Engineer: What is the target, and where does the binder sit on it?

Analyst: It is a bleomycin resistance protein from Pseudomonadota. The site combines an acidic stretch of loop and helix with a nearby strand and its neighboring loops. All structures and binding effects here are computed, and none is measured.

Engineer: The target sequence is: MEHAAPLHATIPVLASLDLDESAAFYSGRLGFTVASRTDDYLIATRDGCELHFWLCGERHIAENTSCYARGDVRALHAEFTQRGLVLPPPVERPWGMRELYVHDPHGNLLKFGEQILTP

Our starting nanobody is: QVQLQESGGGLVQPGGSLRLSCAASGRIFSEARMSWFRQAPGKEREFVAVAVVGSDYTFYADSVQGRFTVSRDDAKNTVYLQMNSLKPEDTAVYYCAIKRFSSGGRLKSYWGQGTQVTVSS

Predicted structure:
């Protein structure tokens, strides 16, 4: 079904206890580029994808925030490990997805997934 | 109010070590984030490392991971940065910062005056 006014994108907004720490983690460990940083907001981009961060003093909000990104999970696992993360191997899920899970320093959960293609 | 005083900077040869100290005066709350930043001439200030009061949590910028270690002495209200295997690109003024949220949710940041580290042969 087409809509008269289609959405163009959705953008995850994650909670950050410290925007400088978040910028360092996402750029250094996950390969994002910092596109914008103000006193209370951070925008990071990678491969045409965008993440936003708002400054938040409540840890439990970050610990209960997550987002899902599609990508080459095996390649991402290799890259993040090369950048210094210690990560379990990707998990194959019963619904046909291979998934990788990364917690950032404040507890936000990044889920990365790809379809497992039957040969 | 919280006041911060850095010390321990100096001139060192590549491959050498320095230990920076940051003494805090005033009340320090549990869960305060005590961070190190640095600023080289003509560059923006960059994050180096963080430790959290009351926790074993630490985190390091990738440029210093494995070479720098942050630690705390809570009895002295002091945070340390042990810098090993120093490189010329580590040359900068190093700043200590404490960040915490007030009861109203507003972020309060306290900064030291900085201490110069120069790595040169």
């Amino acid at each position: 079904m087409e809509h008269a006014a289609p959405l163009h994108a959705t953008i995850p907004v994650l909670a950050s206890l410290d925007l400088d720490e978040s910028a360092a983690f996402y750029s250094g460990r996950l390969g994002f580029t910092v596109a914008s940083r103000t006193d209370d907001y951070l925008i990071a981009t990678r491969d045409g994808c965008e993440l936003h961060f708002w400054l938040c003093g409540e840890r439990h909000i970050a610990e209960n925030t997550s987002c899902y990104a599609r990508g080459d999970v095996r390649a991402l696992h290799a890259e993040f490990t090369q950048r210094g993360l210690v990560l379990p191997p990707p998990v194959e899920r019963p619904w046909g997805m291979r998934e990788l899970y990364v917690h950032d320093p404040h507890g936000n959960l990044l889920k990365f997934g790809e379809q497992i293609l039957t040969p | 109010q919280v006041q911060l005083q850095e010390s321990g900077g100096g001139l060192v040869q590549p491959g050498g070590s320095l230990r920076l100290s940051c003494a805090a005066s005033g009340r320090i709350f549990s869960e305060a984030r005590m961070s190190w930043f640095r600023q080289a001439p003509g560059k923006e200030r960059e994050f180096v490392a963080v430790a959290v009061v009351g926790s074993d949590y630490t985190f390091y910028a990738d440029s210093v991971q494995g070479r720098f270690t942050v630690s705390r002495d809570d009895a002295k209200n002091t945070v340390y940065l042990q810098m090993n295997s120093l490189k010329p690109e580590d040359t900068a003024v190093y700043y200590c910062a404490i960040k915490r949220f007030s009861s109203g949710g507003r972020l309060k940041s306290y900064w030291g005056q900085g201490t110069q580290v120069t790595v040169s042969s």

How do they meet?

Analyst: Numbering runs sequentially along each chain. The binder's R33 pairs with target E21, and its K99 with target D18 and D20. Binder F59 covers the target's helix, while F101 and L107 lie against target L55. Framework residues contribute too. Each candidate is compared with the parent, the best design so far.

Engineer: Would swapping the parent for S55T/K99R improve our hit?

Analyst: No, it is predicted to be a lateral move. Binder position 55, in CDR2, has no steady contact either way. In CDR3, arginine keeps lysine's positive charge and its salt bridges to target D18 and D20. The parent stays.

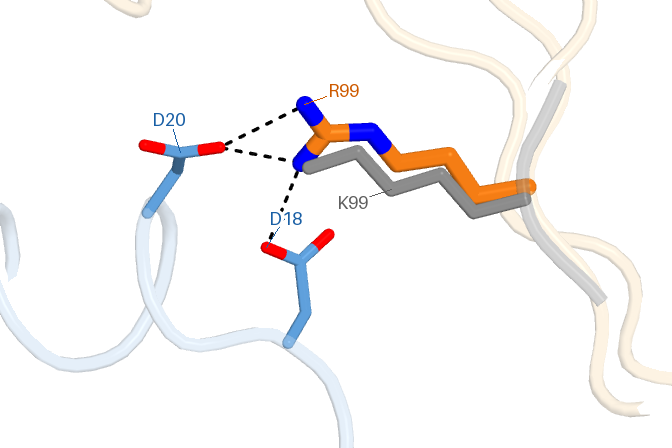
K99R beside target D18 and D20, with the old side chain gray, the new one orange and target residues blue. Dashes in these pictures mark polar contacts in a single prediction; a bond that most other predictions lack is treated as absent in the text.

Engineer: Does F59K push affinity up or down?

Analyst: Far down, in the prediction. The CDR2 phenylalanine rests on target E21, A24 and F25, and with lysine no reliable complex emerges. A flexible, charged chain is probably a poor cover for that partly nonpolar surface, even with a glutamate nearby.

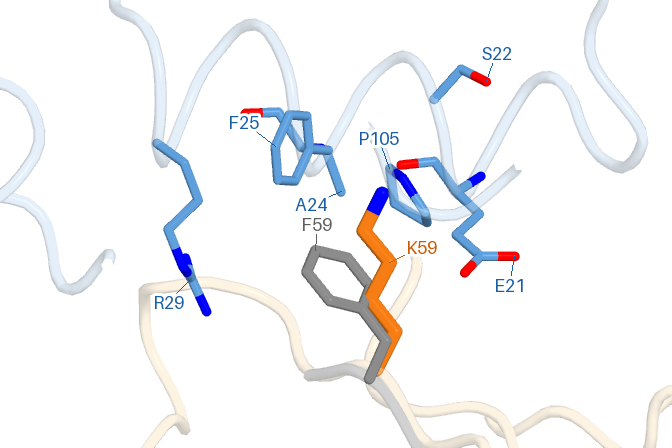
F59K laid onto the earlier pose, near target E21, A24 and F25.

Engineer: Does S35D/Y57N sacrifice binding strength?

Analyst: Yes, a great deal is predicted to go, and the pose becomes uncertain. Binder S35 only grazes target D18, while Y57 hydrogen-bonds to and leans on target E21. An added aspartate could repel this acidic patch, but the two changes cannot be separated.

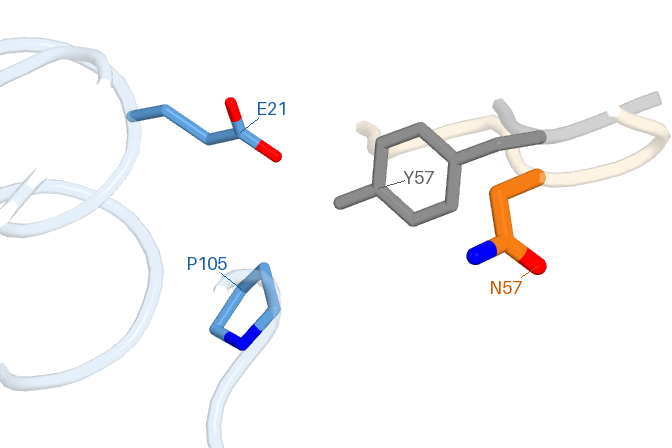
Y57N superimposed on the earlier pose, near target E21 and P105.

Engineer: True or false: with L107F, the binder no longer binds as well as the parent.

Analyst: True, it is expected to bind far less well. The CDR3 leucine sits against target L55, and the phenylalanine version finds no convincing pose. Both are hydrophobic, so the rigid ring's shape may be the problem.

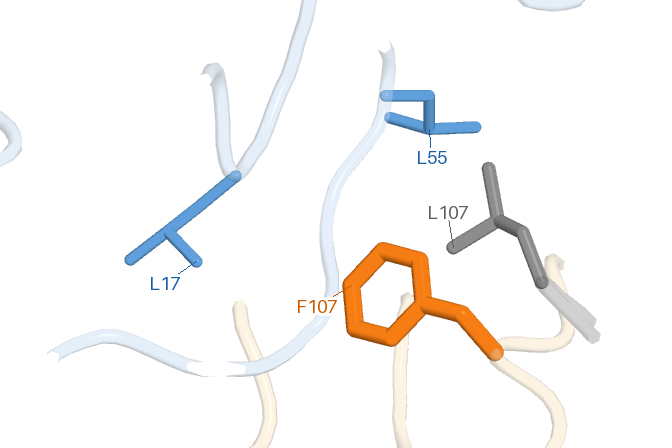
L107F laid onto the earlier pose, beside target L17 and L55.

Engineer: Would K99R/L107R count as affinity-maturing?

Analyst: Yes, predicted affinity rises sharply, and this becomes the parent. R99 retains the bridges to target D18 and D20. R107 still rests on target L55 and adds a bridge to D18, so arginine plausibly suits a spot where a nonpolar surface adjoins a negative charge, though L107R is not tested alone. Elsewhere, binder F59 gains contact with target P105, and binder Y57 stops leaning on E21.

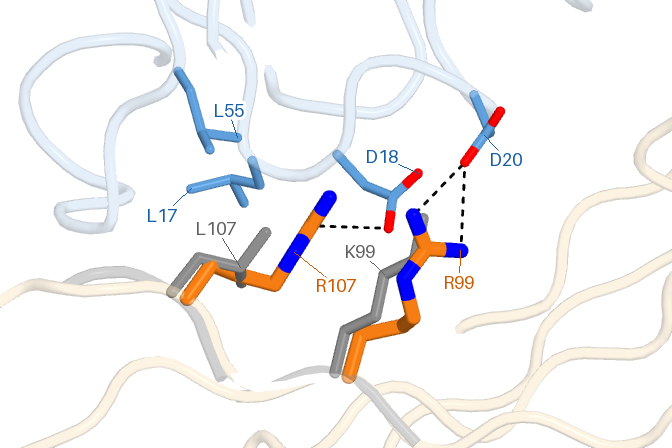
K99R/L107R with target L17, D18, D20 and L55.

Engineer: Would trading that parent for R100Q/K108Y be an improvement?

Analyst: Yes, the prediction improves, and both changes carry forward. Neither CDR3 position touches the target steadily, before or after. A salt bridge does appear between binder E31 and target R59, so the effect may be indirect, and neither change can take the credit alone.

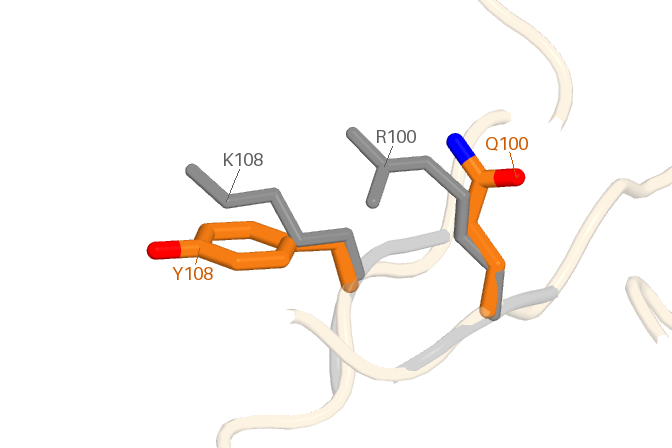
R100Q/K108Y, with no target residue close enough to be drawn.

Engineer: What is your opinion of V50T: affinity up or down?

Analyst: Down, as modelled. The CDR2 valine lies against target E21. Threonine keeps that contact and adds a hydrogen bond, and binder R33 now touches target D18. The extra contacts do not explain the loss, though burying a hydroxyl may cost more than its bond repays.

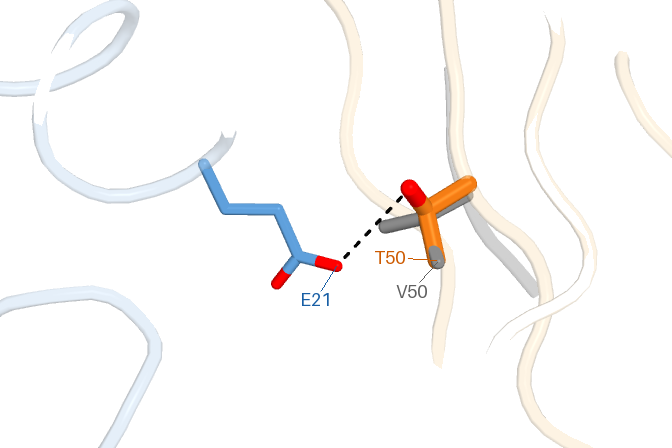
V50T next to target E21.

Engineer: Does R33V/F101W give up binding strength?

Analyst: Yes, the predicted loss is large, with no dependable pose. Valine cannot form the salt bridge that R33, in CDR1, makes with target E21. Tryptophan enlarges a ring that lies across target L55, C56 and G57. Either could be responsible.

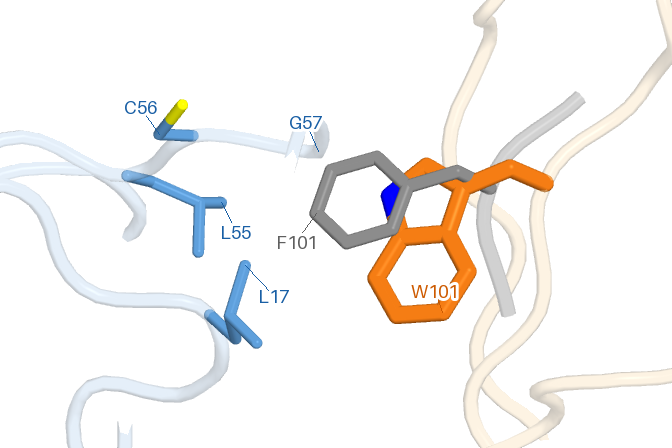
F101W placed on the earlier pose, near target L17, L55, C56 and G57.

Engineer: True or false: F59W binds less well than the parent.

Analyst: False, it is predicted to bind about equally, so F59 stays. Tryptophan covers the same target residues, E21, A24, F25 and P105. Set beside the lysine result, this suggests the position needs an aromatic face and gains little from a bigger one.

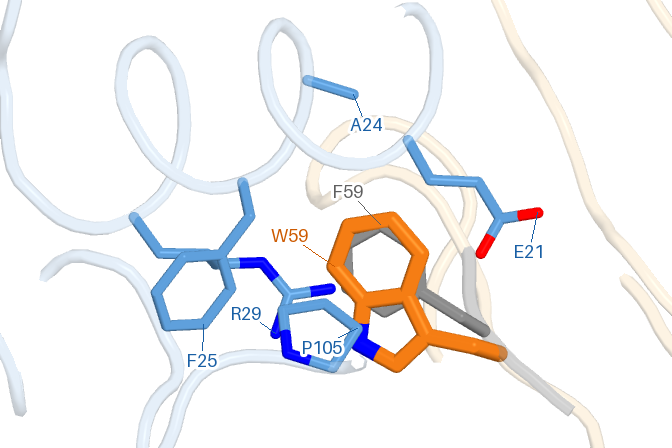
F59W among target E21, A24, F25, R29 and P105.

Engineer: Would E31D/F101Q mature the affinity?

Analyst: No, it erodes the computed affinity. The shorter aspartate in CDR1 loses the bridge to target R59. Glutamine gives up the phenylalanine's hold on target L55 and C56 and only brushes G57. Both losses could matter.

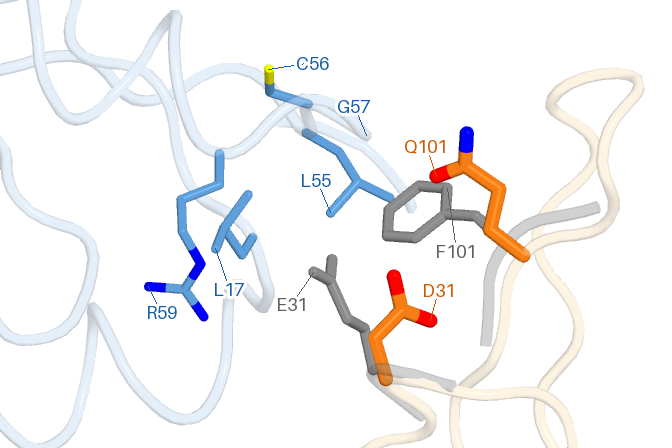
E31D/F101Q near target L55, C56, G57 and R59.

Engineer: Would Y57V be a step up from the parent?

Analyst: Yes, it is a predicted improvement and becomes the parent. By now the tyrosine rests on target P105 and hydrogen-bonds to its backbone. Valine makes no steady contact, but binder R33 now nestles against target E21, perhaps because it has more room. Since the earlier asparagine came with S35D, that result need not mean tyrosine is required.

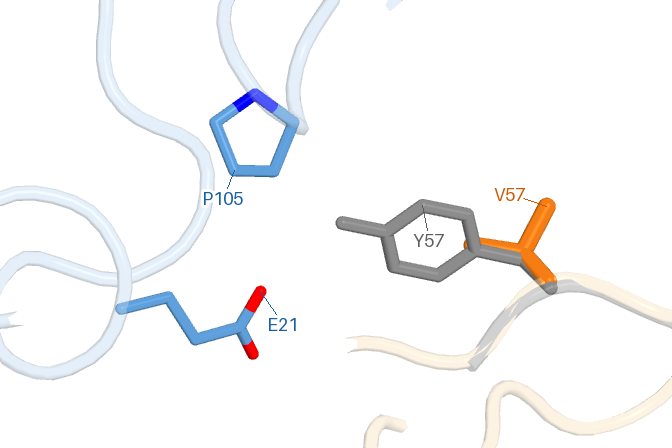
Y57V near target E21 and P105.

Engineer: Which way does E31P move affinity?

Analyst: Down, by the prediction. The bridge to target R59 disappears, and binder R33 loses its close packing with target E21. Proline might also reshape CDR1, but both it and aspartate lose the bridge, which suggests glutamate's charge and reach are useful.

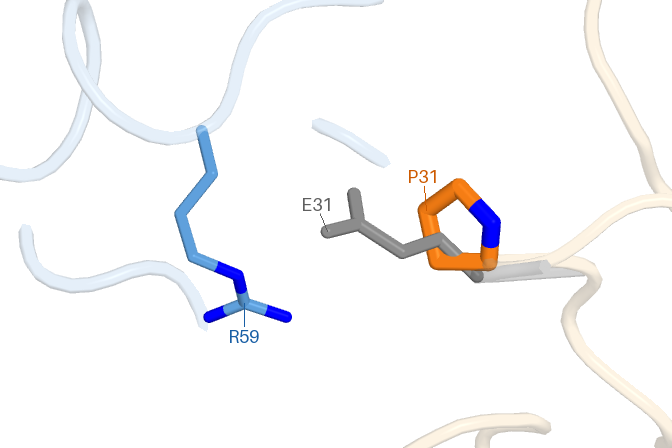
E31P near target R59.

Engineer: Does R33S cost binding strength?

Analyst: Yes, heavily in the model, and no clear pose remains. The arginine lies against target L17 and E21 and forms a salt bridge with the latter. Serine has neither the length nor the charge, and this single change points to R33 as an anchor.

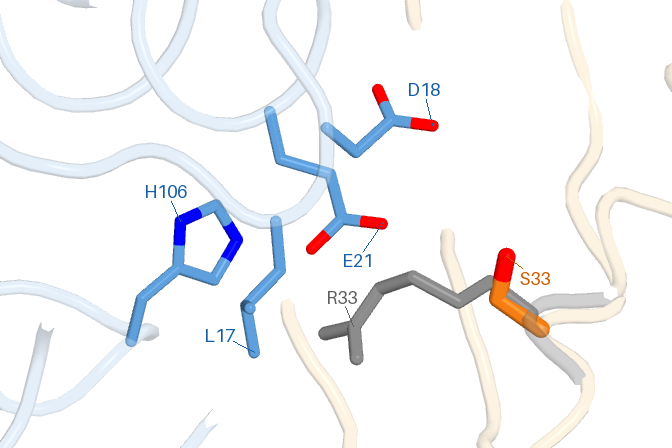
R33S laid onto the earlier pose, near target L17, D18, E21 and H106.

Engineer: True or false: on the current parent, F59K weakens binding.

Analyst: True, predicted binding again falls steeply, without a trustworthy pose. The ring being removed covers target E21, A24, F25 and P105. The gains elsewhere apparently cannot make up for it.

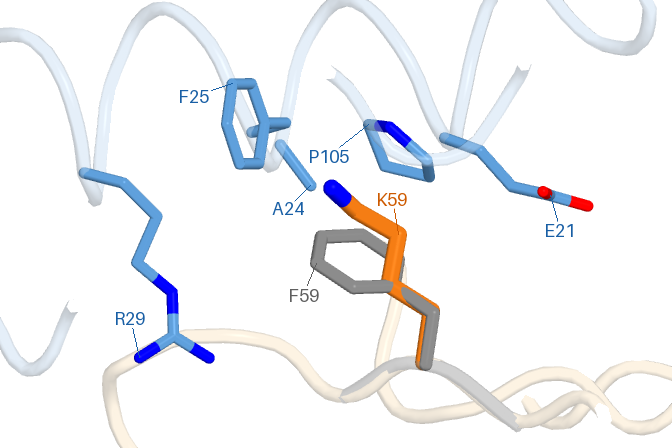
F59K superimposed on the earlier pose, near target E21, A24, F25 and P105.

Engineer: Is V50W/F101L an affinity-maturing pair?

Analyst: No, expected affinity drops sharply and the placement is unreliable. Tryptophan may crowd target E21 where the small valine fits, while leucine removes the flat ring from target L55, C56 and G57. Their shares of the loss are unknown.

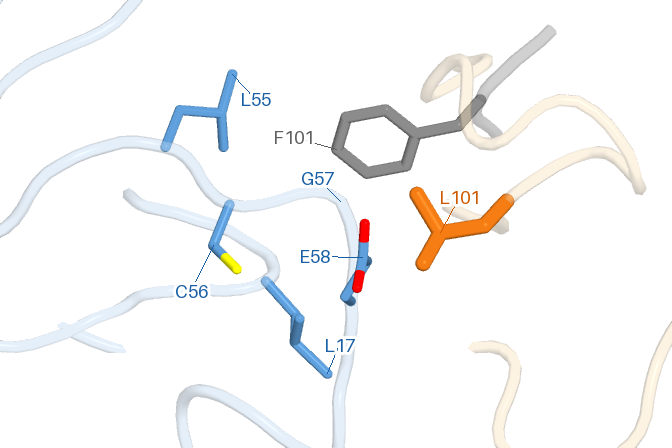
F101L near target L17, L55, C56 and G57.

Engineer: Would replacing the parent with R33H/S35M improve our hit?

Analyst: No, it is a major predicted setback, with no settled pose. Histidine is shorter than arginine and mostly neutral, so it is unlikely to keep the bridge to target E21. Methionine adds bulk where serine just skims that same glutamate. Either or both could hurt.

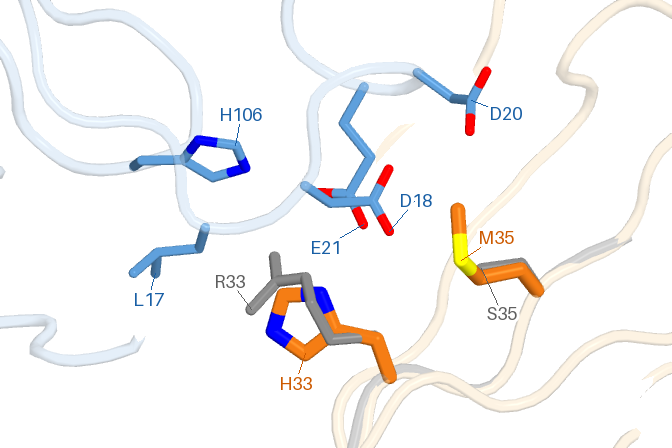
R33H/S35M laid onto the earlier pose, near target L17, D18, D20 and E21.

Engineer: And does R33H/R107K send affinity up or down?

Analyst: Far down in the prediction, although a pose does form. H33 touches and hydrogen-bonds to target E21 but loses the salt bridge and the contact with target L17. K107 keeps the contacts with target D18 and L55 and adds a hydrogen bond to L17's backbone. The lost bridge fits the other results at binder position 33, but the lysine's part is not isolated.

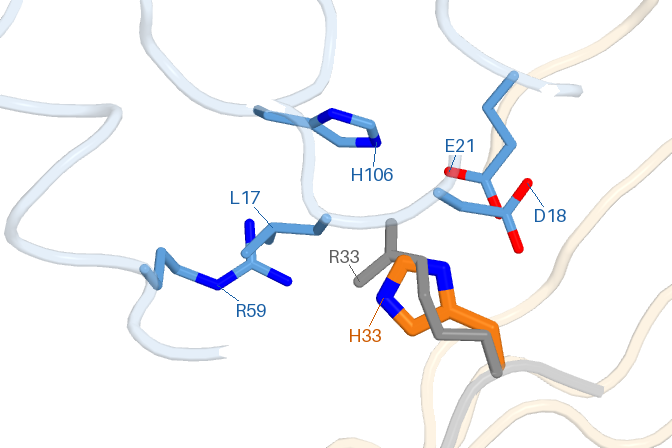
R33H with target L17, D18, E21, R59 and H106.

Engineer: Which design comes out best?

Analyst: The one carrying Y57V/K99R/R100Q/L107R/K108Y. It is predicted to bind far better than the start, with a confidently modelled interface.

Its sequence is: QVQLQESGGGLVQPGGSLRLSCAASGRIFSEARMSWFRQAPGKEREFVAVAVVGSDVTFYADSVQGRFTVSRDDAKNTVYLQMNSLKPEDTAVYYCAIRQFSSGGRRYSYWGQGTQVTVSS

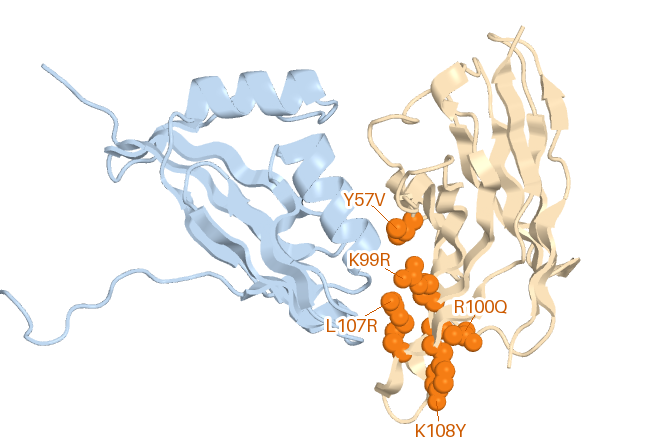
The final complex, with the target pale blue, the binder pale orange and side chains that differ from the start as orange spheres.

Engineer: So what does this target want from a binder?

Analyst: The predictions favor long, positive side chains facing its acidic patch: arginine at binder position 33 for target E21, arginine or lysine at 99 for D18 and D20, and arginine at 107 for D18 and L55. Binder E31 supplies the opposite charge to target R59.

They also favor an aromatic ring at binder 59 over the target's helix, and valine at 50 and 57. Phenylalanine is the safest choice at 101, though its replacements all come paired with other changes. In the binder's framework, F37 and F47 rest on the helix, while Y60, D62 and Q65 meet the target around R29; these go untested.

The predictions argue against shortening or neutralizing the binder's R33 or E31, and against lysine at 59, phenylalanine at 107 or threonine at 50. Acid or bulk at 35, and bulk at 50, are suspect on paired evidence only. An extra hydrogen bond is no guarantee of a predicted gain on this surface.